The surface that the binder covers on this universal stress protein from Chromatiaceae includes one face of a helix, a neighbouring strand and several loops. It mixes hydrophobic side chains with charged ones, many of them glutamates.

Target sequence: MNAGEYTHLLVAVDFEPESEVVVARAQRLRHLTGARLTLLHVIEHIPPSMEYLTLGYSGEIALPENRELEAELLAVAVRQMDELGEQLDVAAPDRLVRVGATGHVIDDVAEELGADLVILGRHGRHGLLGLFGSTARTVLRHSTCDVLCVKIDEGST

The starting design is a 66-residue minibinder with two helices: SEMLEEVERKLEIYLKKILRYYRYYREAEDDGEPEEIVREFLAMYYFYRGQALGHRALRRELKAAQ

All structures and binding outcomes here come from computation, and none from experiment. Each design is made from the running best and compared with it.

Problem: What happens when the starting binder takes Glu27Gln in helix 1 and Gly54Ile in helix 2?

Solution: The pair is predicted to strengthen binding and becomes the running best. Position 27 only grazes the target near Ser134, before and after, and position 54 has no steady contact either way. Removing a negative charge near an acidic target may help, as may replacing a flexible glycine within a helix, but neither replacement can be credited alone.

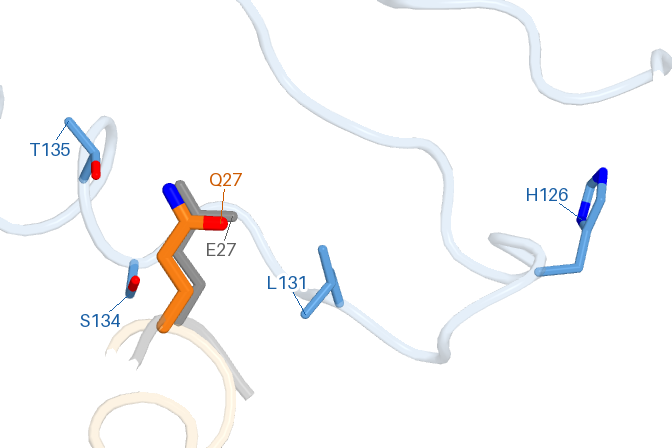
Glu27Gln is shown with the old side chain in gray, the new one in orange, and target His126, Leu131, Ser134 and Thr135 in blue. In every panel, a dashed line is a polar contact in that particular model; the text counts only contacts that most of the models share.

Problem: How do Leu15Ile in helix 1 and Arg49Met in helix 2 fare together?

Solution: They are predicted to weaken binding and are dropped. Ile15 keeps leucine's contacts with target Glu72, Leu73 and Val76. Met49 rests against target Thr54 and Leu69 but lacks arginine's hydrogen bonds to Asn66 and the Glu51 backbone. Either that loss or isoleucine's different branching could be responsible.

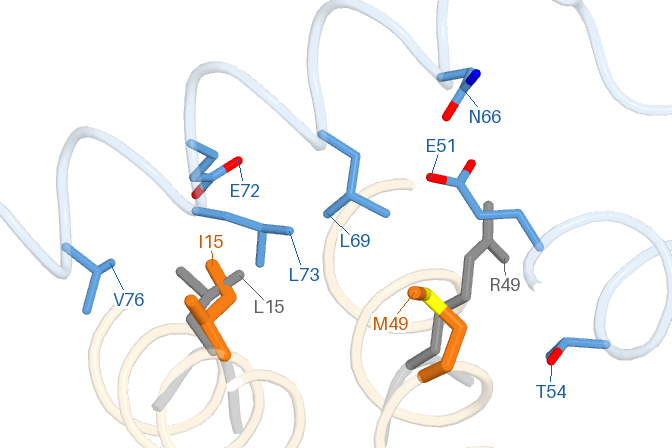
Arg49Met and Leu15Ile appear with target Glu51, Thr54, Asn66, Leu69, Glu72, Leu73 and Val76.

Problem: What does Asp30Asn do in helix 1?

Solution: Predicted binding is about the same, so aspartate stays. Both side chains merely brush target Ser134, suggesting that the charge matters little here.

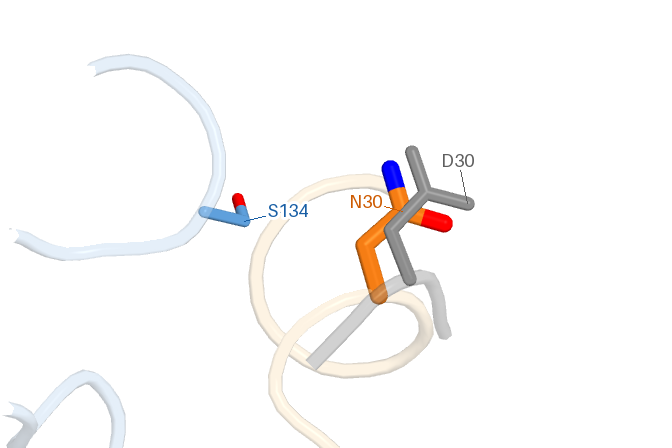
Asp30Asn is shown beside target Ser134.

Problem: What follows from Arg26Val in helix 1?

Solution: This replacement is predicted to strengthen binding and is carried forward. Both residues lie against target Glu44, with which arginine has no steady salt bridge. Valine may supply that contact with less flexibility to lose, though the contacts alone do not explain the gain.

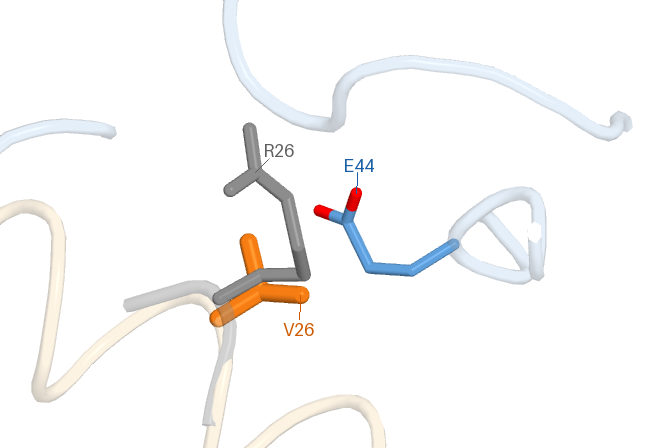
Arg26Val is shown beside target Glu44.

Problem: How does the binder respond to Leu15Trp in helix 1?

Solution: Binding is predicted to weaken greatly, and leucine stays. Tryptophan keeps target Glu72 and Val76 but trades Leu73 for Leu69, while binder Arg56 loses its salt bridge to target Glu72. The large ring probably fits poorly against this helix face.

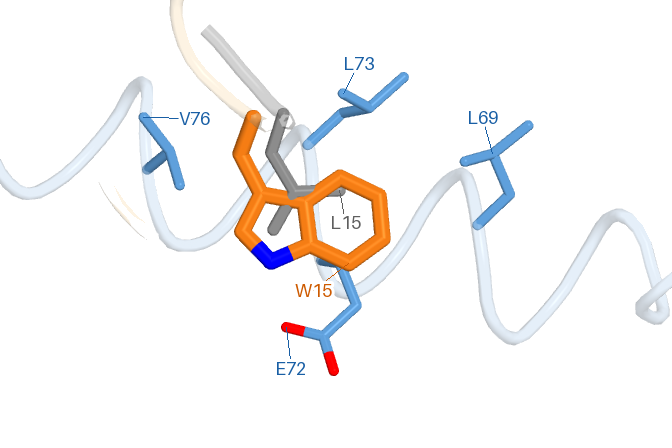
Leu15Trp appears with target Leu69, Glu72, Leu73 and Val76.

Problem: What is the effect of Arg23Gly in helix 1?

Solution: It is predicted to weaken binding and is set aside. Arginine forms a salt bridge with target Glu16 and leans on Glu44, whereas glycine loses the bridge and hardly reaches Glu44. Glycine may also loosen the helix.

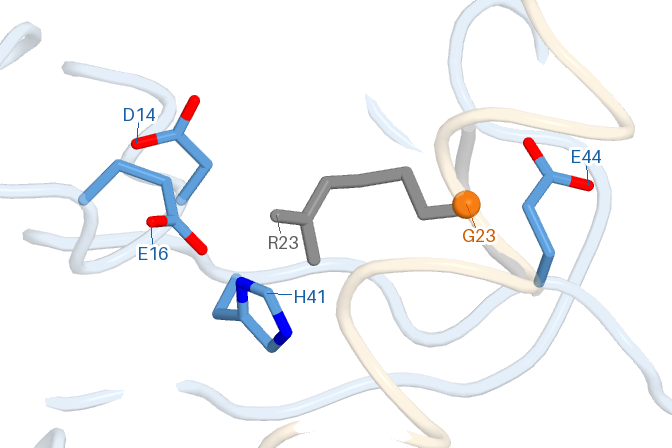
Arg23Gly is drawn with target Asp14, Glu16, His41 and Glu44.

Problem: What comes of Ala28Val in helix 1?

Solution: Valine is predicted to weaken binding, so alanine remains. Alanine has no steady target contact, while valine reaches target Leu129. The added contact does not explain the result; one possibility is that a beta-branched residue suits this helical position less well.

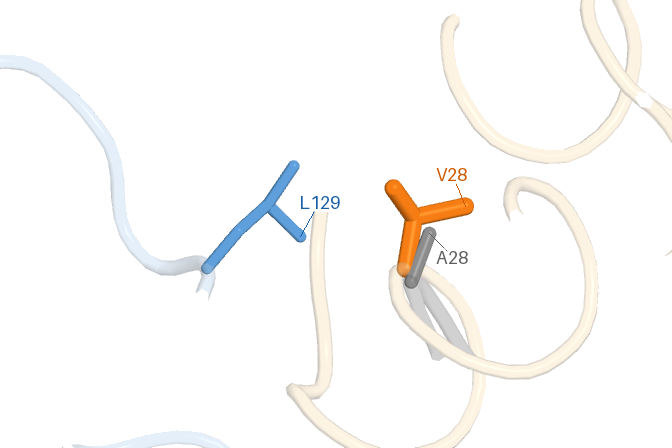
Ala28Val is shown beside target Leu129.

Problem: How does Leu53Phe in helix 2 compare?

Solution: Predicted binding holds level, and the running best stands. Leucine touches target Ile61 and Glu65, while phenylalanine touches Leu63 instead, apparently an even trade along this stretch.

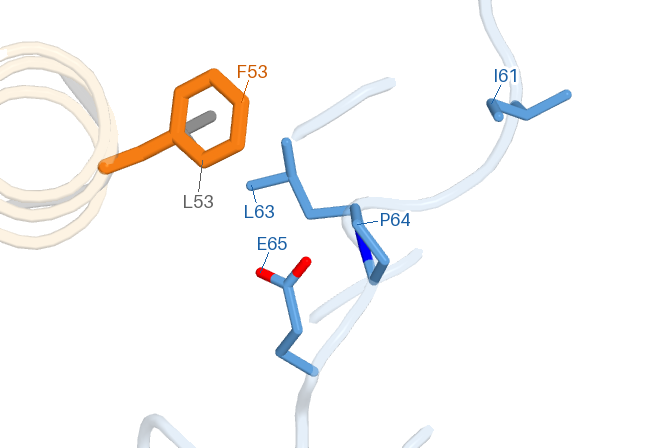
Leu53Phe appears with target Ile61, Leu63, Pro64 and Glu65.

Problem: What happens with Leu15Lys in helix 1 plus Arg56Met in helix 2?

Solution: Together they are predicted to weaken binding, and the design is dropped. Lys15 keeps leucine's neighbours and adds a salt bridge to target Glu72, but brings its positive charge close to target Arg79. Met56 contacts target Glu68 and Leu69, giving up arginine's salt bridges to Glu65, Glu68 and Glu72. This design alone cannot separate the two effects.

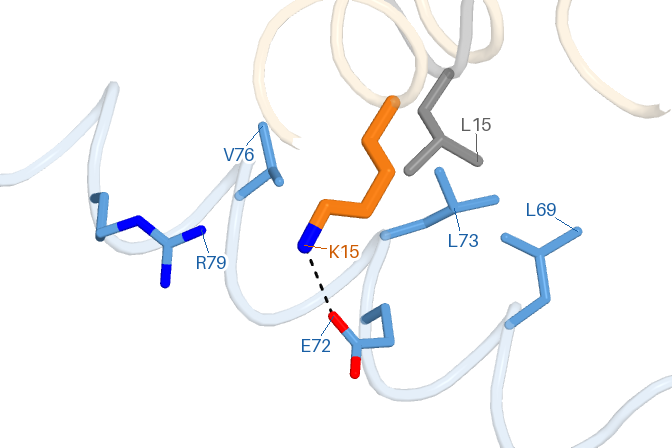
Leu15Lys is drawn with target Leu69, Glu72, Leu73, Val76 and Arg79.

Problem: What does Leu19Phe do in helix 1?

Solution: It is predicted to weaken binding sharply, so leucine is retained. Leucine sits on target Ile43 and Leu73, and phenylalanine also reaches Glu44, Ile46, Leu69 and Glu70. However, binder Leu15, Ile18 and Arg23 lose their respective links to target Val76, Leu73 and Glu16. The ring seems to win its contacts by displacing its neighbours.

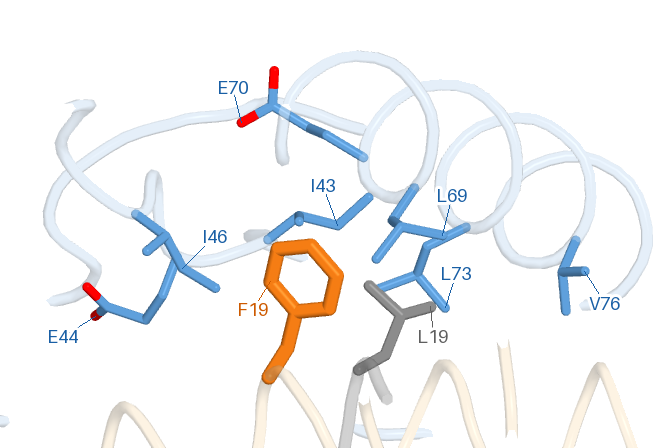
Leu19Phe appears with target Ile43, Glu44, Ile46, Leu69, Glu70 and Leu73.

Problem: How does Arg49Phe in helix 2 fare?

Solution: Predicted binding is essentially unchanged, and arginine stays. Phenylalanine gives up a salt bridge to target Glu51 and a hydrogen bond to Thr54, yet lies against both residues and Leu69. Its broad ring may make up for the lost polar contacts.

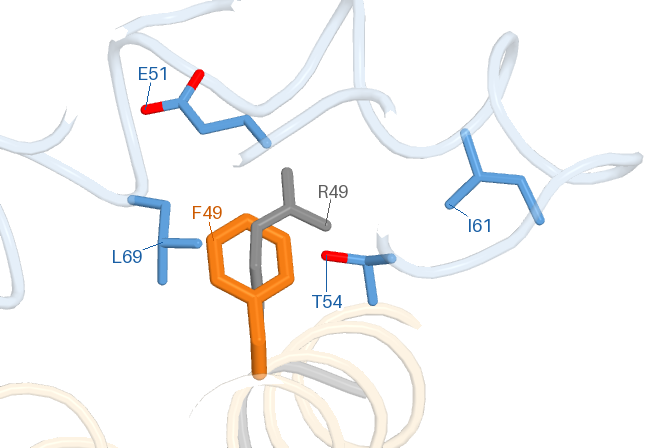
Arg49Phe is shown with target Glu51, Thr54, Ile61 and Leu69.

Problem: What results from pairing Arg23Tyr with Tyr25Phe in helix 1?

Solution: The combination is predicted to weaken binding and is not kept. Tyr23 still touches target Glu44 but cannot form the salt bridge to Glu16, and Phe25 only skims target Met50, where tyrosine sits firmly. The lost bridge echoes Arg23Gly, although either replacement could contribute.

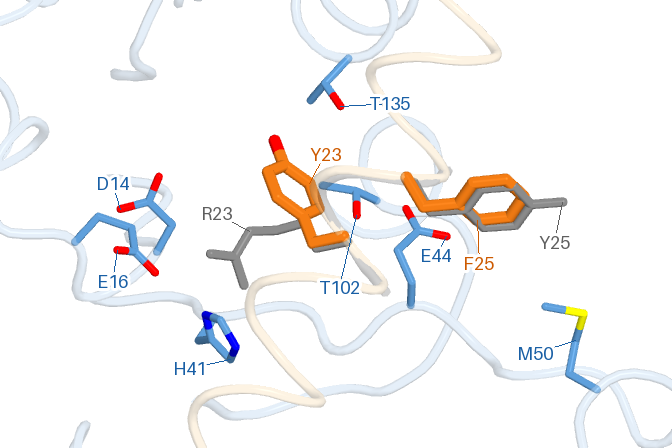
Arg23Tyr and Tyr25Phe appear with target residues including Glu16, Glu44 and Met50.

Problem: What does Arg56Met in helix 2 do by itself?

Solution: It is predicted to strengthen binding and joins the running best. Arginine's salt bridges to target Glu65, Glu68 and Glu72 give way to methionine's packing against Pro64, Glu68, Leu69 and Glu72. Binder Tyr45 also gains a hydrogen bond to the target Met50 backbone. Covering nonpolar surface may be worth more here than charge pairs that compete with water. The result also points to Leu15Lys as the likely liability in the earlier pair.

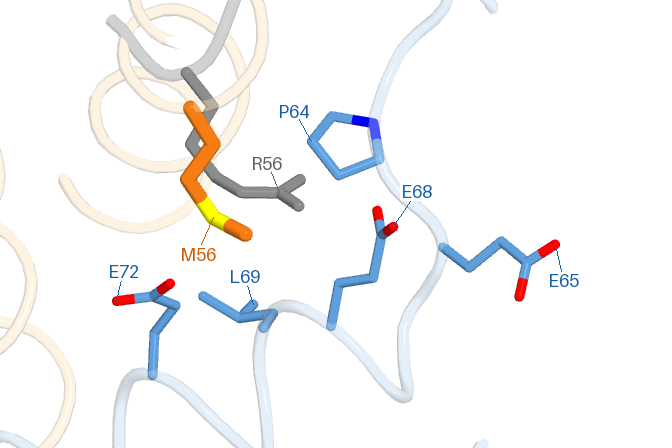
Arg56Met is drawn with target Pro64, Glu65, Glu68, Leu69 and Glu72.

Problem: What is the effect of Tyr24Phe in helix 1?

Solution: The prediction shows no real change in binding, so tyrosine remains. Either ring makes only glancing contact with target Glu16, and the hydroxyl appears dispensable.

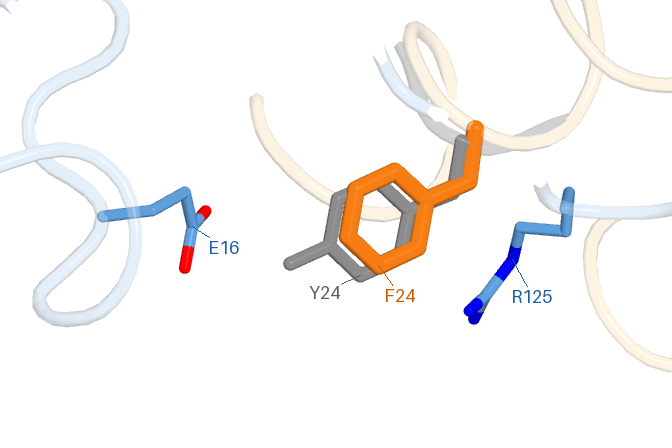
Tyr24Phe is shown with target Glu16 and Arg125.

Problem: How does Tyr22Arg in helix 1 compare?

Solution: Binding is predicted to stay about even, and the running best stands. Arginine keeps tyrosine's contacts with target Glu44 and Ile46, adding a hydrogen bond to the Glu44 backbone and a salt bridge to Glu70. Meanwhile binder positions 22, 45 and 46 lose their hold on target Met50, which may cancel those gains.

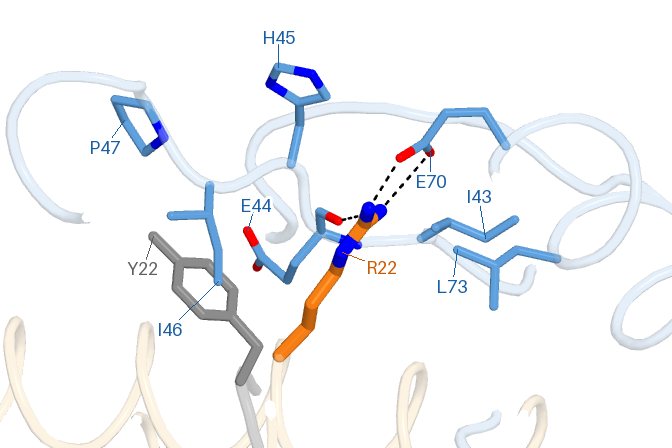
Tyr22Arg appears with target residues including Glu44, Ile46 and Glu70.

Problem: What follows from Arg49Tyr and Met56His, both in helix 2?

Solution: They are predicted to weaken binding greatly and are discarded. Tyr49 keeps a hydrogen bond to target Asn66 but leaves Glu51 for His45, Pro48, Leu53 and Glu70 on the target. His56 retains methionine's contacts except target Glu68. Binder Tyr22 and Tyr25 both lose target Met50, suggesting a wider disturbance that cannot be assigned to either replacement.

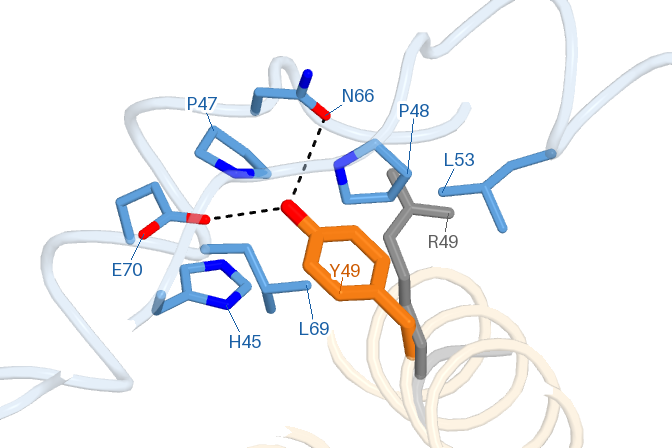
Arg49Tyr is drawn with target His45, Pro48, Leu53, Asn66, Leu69 and Glu70.

Problem: What comes of Gln27Tyr in helix 1?

Solution: Predicted binding is much the same, so glutamine stays. Glutamine has no steady target contact in the running best, and tyrosine only brushes target Glu44, Thr102, Leu131 and Thr135, probably too lightly to matter.

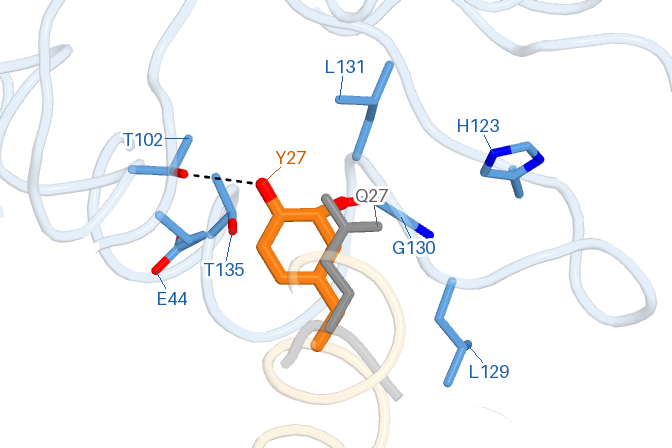
Gln27Tyr appears with target residues including Glu44, Thr102, Leu131 and Thr135.

Problem: How does the binder respond to Ile18Phe in helix 1?

Solution: Binding is predicted to weaken by a wide margin, and isoleucine is kept. Isoleucine rests on target Leu73, while phenylalanine also reaches Ile46 and Leu69. Binder Tyr22 gains target His45, but it, Leu42 and Tyr46 lose contacts with target Met50. The extra bulk probably disrupts the surrounding fit.

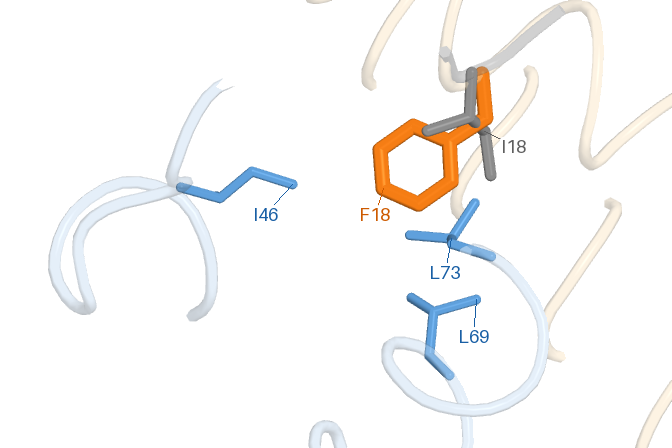
Ile18Phe is shown with target Ile46, Leu69 and Leu73.

The best design overall carries Arg26Val, Glu27Gln, Gly54Ile and Arg56Met. Together they are predicted to strengthen binding greatly over the start, and the interface is modelled with confidence.

Final sequence: SEMLEEVERKLEIYLKKILRYYRYYVQAEDDGEPEEIVREFLAMYYFYRGQALIHMALRRELKAAQ

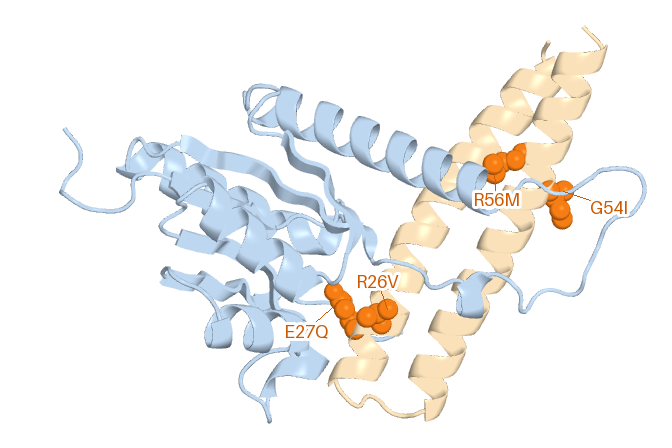
The whole final complex shows the target in pale blue and the binder in pale orange, with side chains that differ from the start as orange spheres.

Against this target, the predictions favor medium-sized aliphatic side chains at binder positions 15, 18 and 19, covering target Ile43, Leu73 and Val76. They prefer methionine to arginine at binder position 56, against target Pro64 and Leu69, and valine to arginine at position 26, beside target Glu44. Binder Tyr22, Tyr25, Leu42, Tyr45 and Tyr46 surround target Met50 with nonpolar packing and hydrogen bonds to its backbone, although arginine serves about equally at 22.

Around this core, the predictions favor keeping binder Arg23 paired with target Glu16. Binder Glu12, Arg20 and Arg59 form further, untested salt bridges to target Arg79, Glu16 and Glu72, respectively. Binder position 49 accepts arginine or phenylalanine, and positions 24, 27, 30 and 53 allow some variation. The replacements to avoid, by these predictions, are valine at 28, probably lysine at 15, and above all aromatic rings at 15, 18 or 19, where new contacts come at the expense of established ones.